# Designing a minibinder against an NlpC/P60 family protein

The surface covered by this binder is made mostly of loops, with a little helix at the edge, and it mixes hydrophobic, polar and acidic side chains. It belongs to an NlpC/P60 family protein from Micrococcaceae, and the sequence shown may be a single domain.

Target: MSPLSNRVSSESGNIWDSAAASEAGTANGRILAFARSQLGAIQDCTVLGEGALRAAGVTGVGDESPESLMAFATPVSDPQPGDFVYYADGGMGFSHNAIYLGNGRAIHSGWNGNQTVEESVDVGSGPVYYRVNG

Starting binder, 83 residues: QLSLQERLQRMWEDIHKRIRENALEMSEEEFRAFAKRKYEEYIGKENIELQRQMVDAYVHKFKRVKRARLRERRRRGGGGLLQ

Predicted complex (target, then binder):
Amino acid sequence: MSPLSNRVSSESGNIWDSAAASEAGTANGRILAFARSQLGAIQDCTVLGEGALRAAGVTGVGDESPESLMAFATPVSDPQPGDFVYYADGGMGFSHNAIYLGNGRAIHSGWNGNQTVEESVDVGSGPVYYRVNG
Amino acid sequence: QLSLQERLQRMWEDIHKRIRENALEMSEEEFRAFAKRKYEEYIGKENIELQRQMVDAYVHKFKRVKRARLRERRRRGGGGLLQ
């Protein structure tokens, strides 16, 4: 009786904790942790993407463009936190990339003075989502 | 009167316009000098480390945009590119 109660209670709290642990053990979880660690950094958007791929354990990541970053990932129609976001136009006439946080929010580098900030995912030409293989 | 954030945004817009319009025509050194001048114009000279980080980030974007445009020009023009 006690183990089941403890398990159910742990599973209720652990549904969120288990989701967080699963996310941390997945490519998306490592990408999210990395992206959040970059808030406030002064860097181009591709630097965020390159670091996120490396945090996910992806090898062969070089000096990428927003387009070539997506070659390490697969397009998806059901975005999830940790997915990469591609923009043909980030709003300034250049392609752009970001990391999706969920709830219509993303982490953008190279944004508004080359900052790394949380901002709407719905910028520029609108988001196209890609998932890194985990 | 412009806040720091507004000055950062206007600098960002000016520099992106220069990249958009002149990436193929400028060398990395010319662009770096331009970005430094724009930083000094909008922000000032006091924070050397912030200036370095901002200028380096702009130069990074300039270089990758220039590379992409050079590759695209070669692909679209192939052996028949005429200036």

Binder helix 1 lies along target M92, F94 and the W111–G113 loop. Helix 3 also reaches F94 and that loop, and covers target I42–V47, D63 and P66.

All structures and binding outcomes here are computed by a model that scores the interface, and none is measured. Each step is compared with the reference, the best design so far, which is initially the starting binder.

## Step 1: L8A and L50A

With L8A and L50A, predicted affinity is much lower. Binder L50 packs against target I42 in the reference, while L8 only grazes G113 and Q115. The variant docks differently, with A8 near target V128 and Y130 and A50 against A88. Shortening both leucines may remove hydrophobic surface that helps hold the original placement.

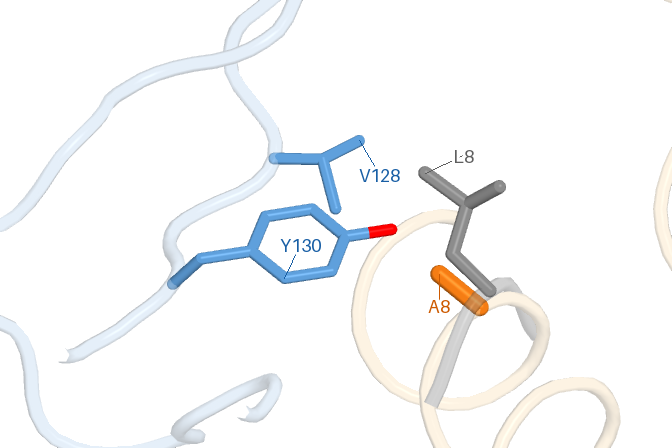
L8A near target V128 and Y130, with the earlier binder overlaid on the variant's pose and the old side chain gray, the new one orange and target residues blue. In every panel, a dashed line is a polar contact in that particular model; a bond that most other predictions lack is treated as absent in the text.

## Step 2: R64E and R67E

The variant carrying R64E and R67E scores far below the reference. These helix 3 arginines form salt bridges, R64 with target D44 and R67 with D63. Binder E64 hydrogen-bonds to target T46 but puts a negative charge beside D44, and E67 has no stable partner. Charge repulsion probably contributes, even though binder K61 now pairs with D44.

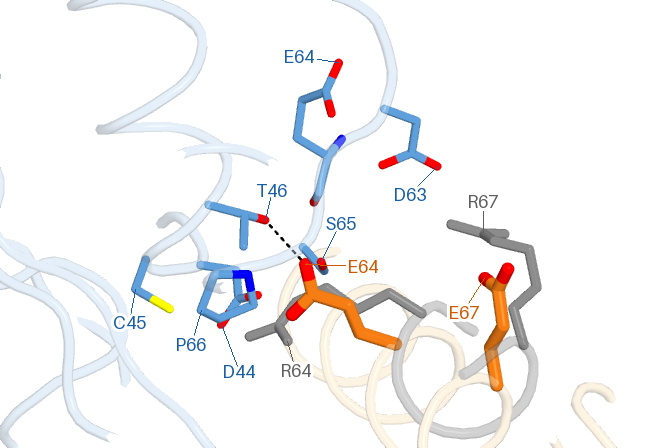
R64E and R67E with target D44, T46, D63 and P66.

## Step 3: Y58R and K61R

Y58R with K61R is predicted to bind much worse. In the reference, binder Y58 packs on target N114 and K61 on F94. Both arginines form salt bridges with target D44 and add hydrogen bonds, while binder E13 loses its contact with M92. The extra charge pairs may not repay the loss of tyrosine packing and the cost of crowding positive groups together.

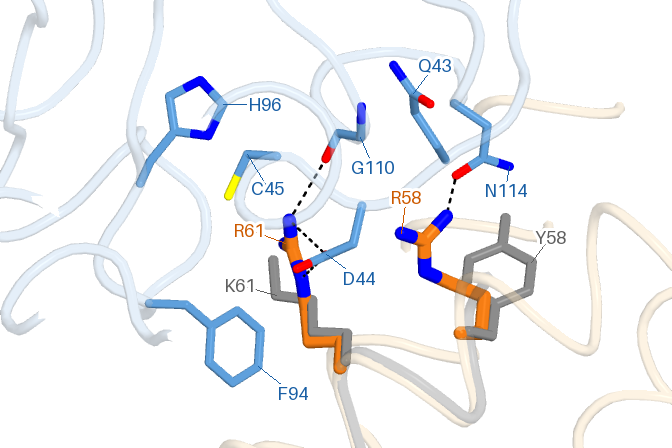
Y58R and K61R with target D44, F94, G110 and N114.

## Step 4: I19T and K61R

Predicted binding is reduced by I19T and K61R. On helix 1, T19 still touches target F94, but offers the ring less hydrophobic surface than isoleucine does. Binder R61 gives up the lysine's contact with F94 and pairs with D44. Poorer coverage of the aromatic ring is a plausible cause, and either change could be responsible.

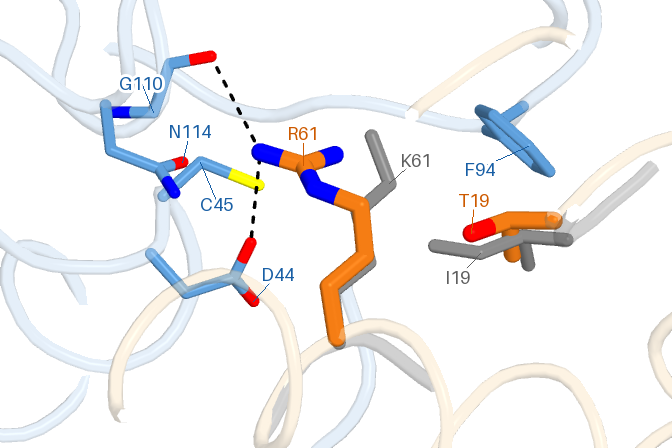
I19T and K61R with target D44 and F94.

## Step 5: R20K and R67L

R20K and R67L leave predicted binding essentially unchanged, so the reference stays. Binder K20 keeps the packing on target F94 but lacks the arginine's hydrogen bond to the M92 backbone. L67 loses the salt bridge with target D63. Both polar contacts appear dispensable, which suggests that position 64 matters more than 67 in step 2.

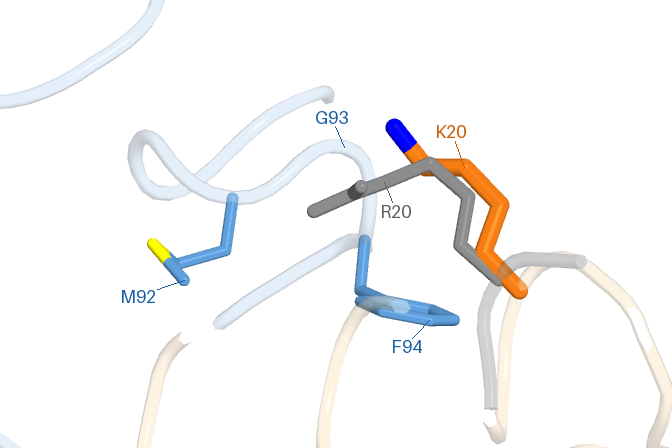
R20K with target M92, G93 and F94.

## Step 6: R20H and Y58W

For R20H and Y58W, predicted affinity is far lower. Binder H20 packs on target G93 and F94 without the hydrogen bond to M92, a loss tolerated in step 5. W58 makes only glancing contact with target N114, and binder W12 loses M92. The bulky indole may fit this loop poorly, though the shorter side chain at 20 could also contribute.

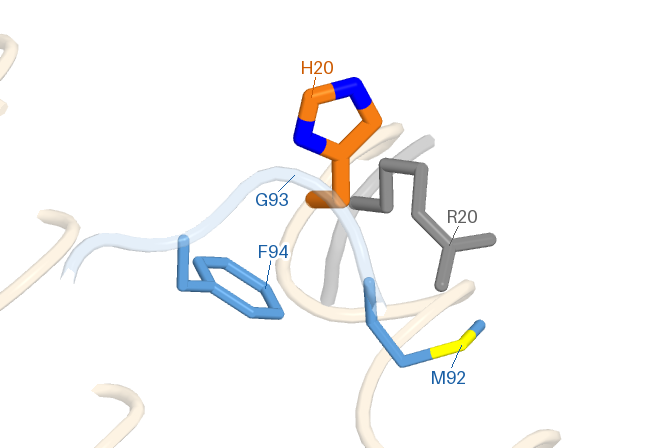
R20H with target M92, G93 and F94.

## Step 7: Q53N and A57G

Q53N together with A57G scores far below the reference. Binder Q53 normally rests on target I42, and A57 on Q43 and N114. The model cannot place the variant reliably, so there are no new contacts to interpret. Both changes shorten a packing side chain, and glycine may also destabilize helix 3.

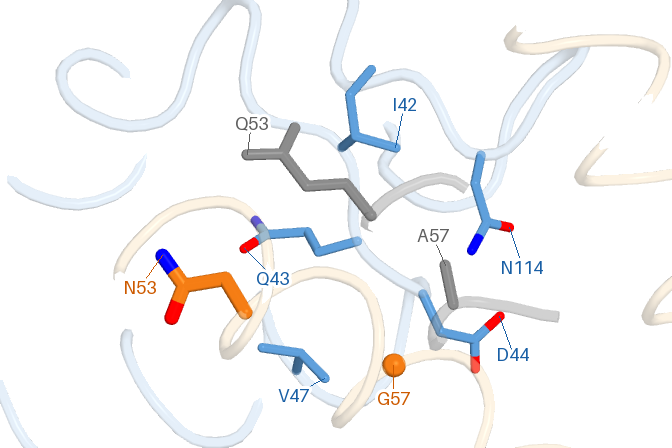
Q53N and A57G with target I42, Q43 and N114.

## Step 8: Q9H and W12Q

With Q9H and W12Q, predicted binding is improved, and both changes enter the reference. Binder W12 spans target M92 and W111–G113; the smaller Q12 packs on N112 and hydrogen-bonds to the G113 backbone. H9 makes a backbone hydrogen bond with N112, which Q9 only brushes.

Elsewhere, binder Q5 and L8 engage target N112, Y58 hydrogen-bonds to the G113 backbone, and E13 loses M92. A slimmer, polar face may let helix 1 settle against a loop rich in hydrogen-bonding groups.

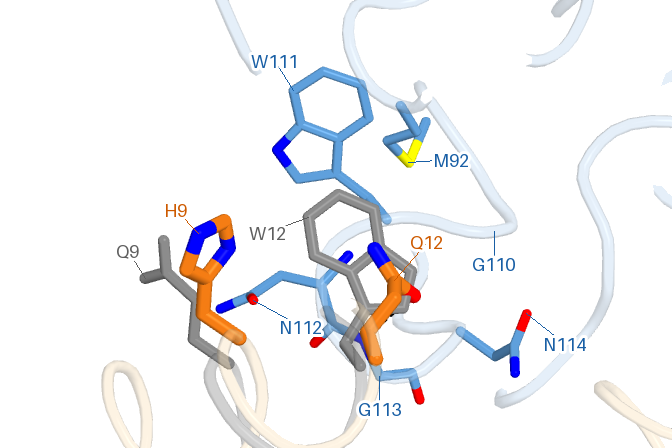
Q9H and W12Q with target M92, W111, N112 and G113.

## Step 9: A57V and R67K

The combination of A57V and R67K is predicted to bind much worse, and its placement on the target is uncertain. In the reference, binder A57 sits against target Q43 and N114, and R67 pairs with D63. Since leucine is tolerated at 67, valine is the likelier problem: its branched side chain may crowd the site, and it favors helices less than alanine does.

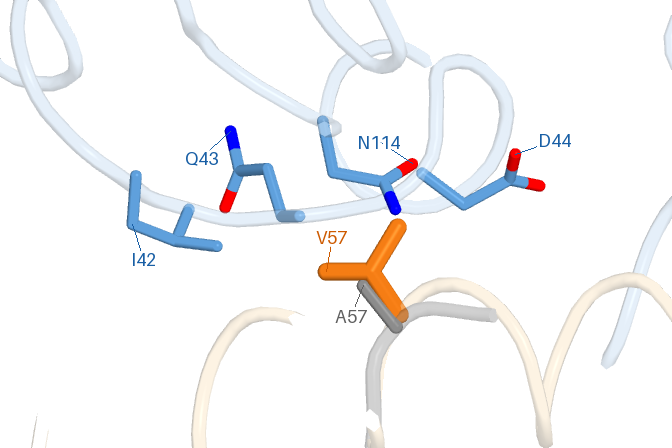
A57V with target I42, Q43, D44 and N114, the variant overlaid on the reference pose.

## Step 10: L8M and R64L

Predicted affinity is much lower with L8M and R64L, and no dependable model of the complex emerges. The reference has binder L8 against target N112, and R64 paired with D44 while packing on T46. Leucine cannot supply that charge pair, which may explain the drop, although an effect of M8 cannot be excluded.

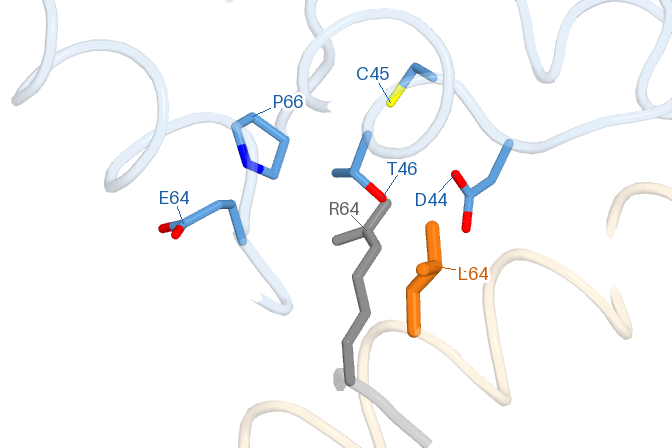
R64L with target D44, T46 and P66.

## Step 11: R64K and R67H

R64K and R67H sharply reduce predicted binding. Binder K64 keeps its charge but leaves target D44 and T46, pairing with E50 and contacting D63 and the backbone of target E64. H67 loses the D63 salt bridge. On helix 1, Q12 gains a hydrogen bond to the target N114 backbone, but Q5, L8 and H9 lose contacts with N112. Charge alone seems insufficient at 64; arginine's reach and broad guanidinium group may matter too.

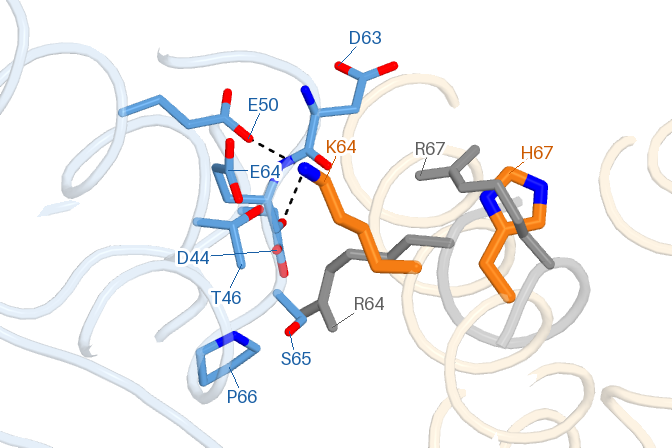
R64K and R67H with target D44, E50, D63 and E64.

## Step 12: A57Q and Y58W

A design with A57Q and Y58W scores far below the reference. Binder Q57 trades target N114 for I42 and a hydrogen bond to the D44 backbone. W58 packs on N114 but loses the tyrosine's hydrogen bond and packing at G113. Binder K61 gains a salt bridge with D44, while Q5 and L8 lose N112. The larger side chains may push the binder away from this loop.

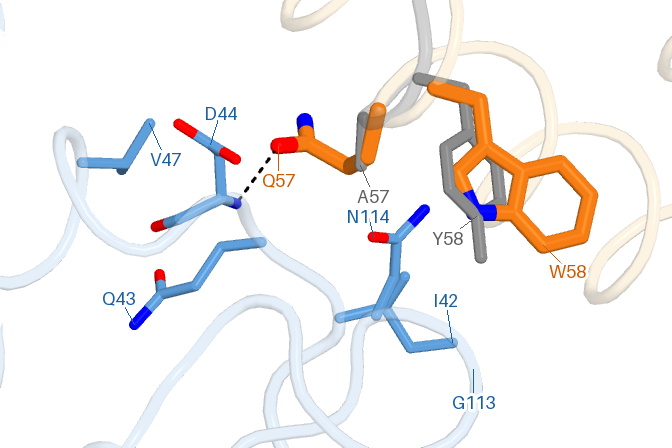
A57Q and Y58W with target I42, D44, G113 and N114.

## Step 13: Q53I and R64S

After Q53I and R64S, predicted binding is greatly reduced. The binder adopts another pose: position 53 moves from target I42 to P75 and Y130, and S64 only grazes D63. Serine has neither the length nor the charge to replace arginine at target D44, so an anchor may be missing, but the two changes cannot be separated.

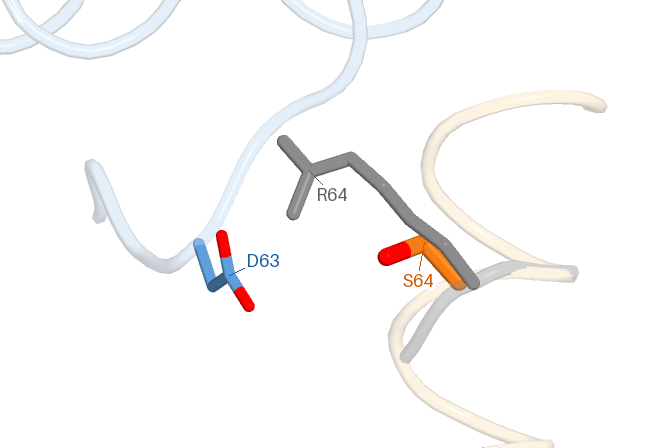
R64S near target D63, with the earlier binder overlaid on the variant's pose.

## Step 14: H9Q and A23V

With H9Q and A23V, predicted affinity is about the same, and neither change is kept. Binder Q9 preserves the backbone hydrogen bond with target N112, and position 23 makes no lasting target contact as either alanine or valine. Histidine therefore seems unnecessary at 9, pointing to W12Q as the main contributor in step 8, provided A23V is neutral.

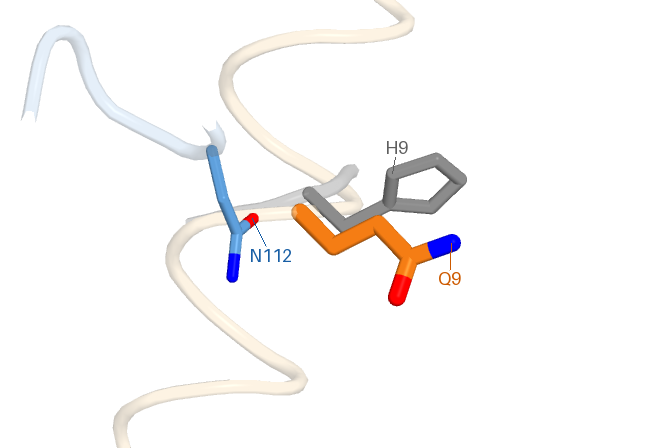
H9Q with target N112.

## Step 15: R18E and I19M

R18E with I19M is predicted to bind better and becomes the reference. Binder position 18 has no stable target contact before or after, and M19 packs on F94 as isoleucine does. Binder M54 gains a backbone hydrogen bond with target N114. At N112, H9 exchanges its backbone hydrogen bond for another hydrogen bond, and Q5 loses its bonds.

Flexible methionine may fit the ring more closely, or E18 may act indirectly. The contacts do not settle which.

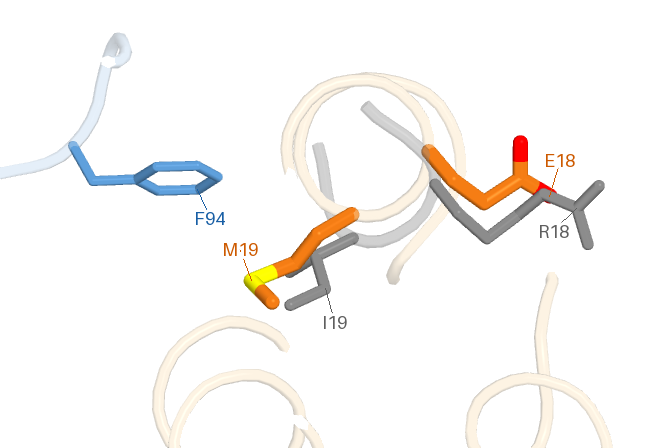
R18E and I19M with target F94.

## Step 16: M19Y and R64Q

Predicted affinity is far lower for M19Y and R64Q, and the model finds no trustworthy docking arrangement. In the reference, binder M19 covers target F94 and R64 pairs with D44. Neutral glutamine cannot make that salt bridge, and tyrosine may be too bulky beside F94. Either could account for the result.

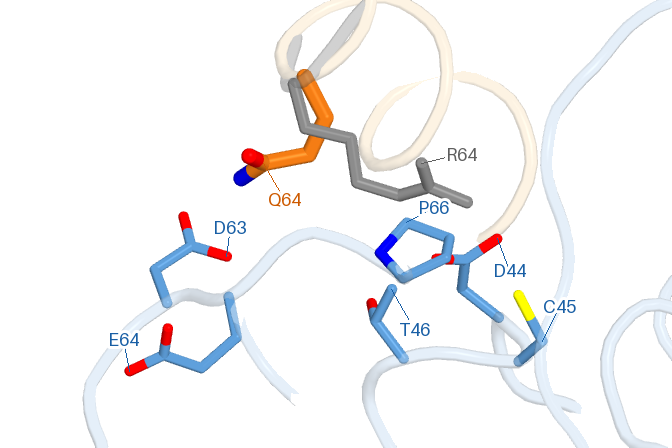
R64Q with target D44, T46, D63 and P66, the variant overlaid on the reference pose.

## The best design

The design from step 15 carries Q9H, W12Q, R18E and I19M. Its interface is modelled with confidence, and it is predicted to bind far better than the starting binder.

Final sequence: QLSLQERLHRMQEDIHKEMRENALEMSEEEFRAFAKRKYEEYIGKENIELQRQMVDAYVHKFKRVKRARLRERRRRGGGGLLQ

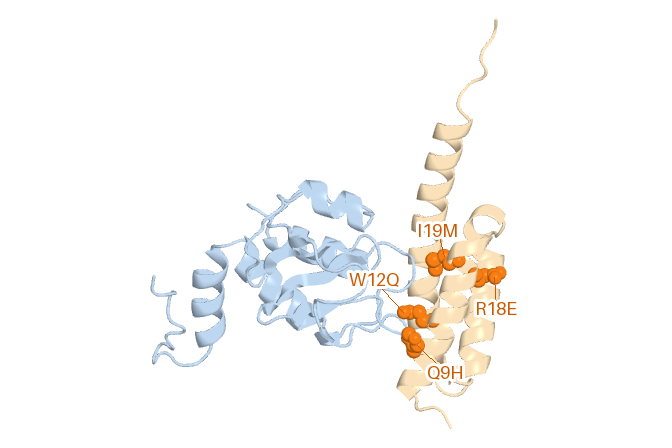
The whole final complex, with the target pale blue, the binder pale orange and side chains that differ from the start as orange spheres.

## What this target wants from a binder

Since changes come in pairs, these preferences are inferences. At the target's N112–N114 loop, the predictions favor side chains that hydrogen-bond without crowding: glutamine over tryptophan at binder position 12, histidine or glutamine at 9, and tyrosine over tryptophan or arginine at 58.

Around target M92 and F94, they favor nonpolar packing, supplied by binder H16, M19, R20, K61 and V65. Methionine, alongside E18, does best at 19, and lysine appears acceptable at 20. Near target I42 and Q43, they favor keeping binder L50, Q53 and M54, with a small, helix-friendly alanine at 57.

At target D44, the predictions favor arginine at binder position 64. Every variant that replaces it scores far lower, whereas the salt bridge from 67 to target D63 appears optional. They argue against placing an acid beside D44, adding arginines at 58 or 61 to gain more charge pairs, and putting glycine or larger side chains at 57.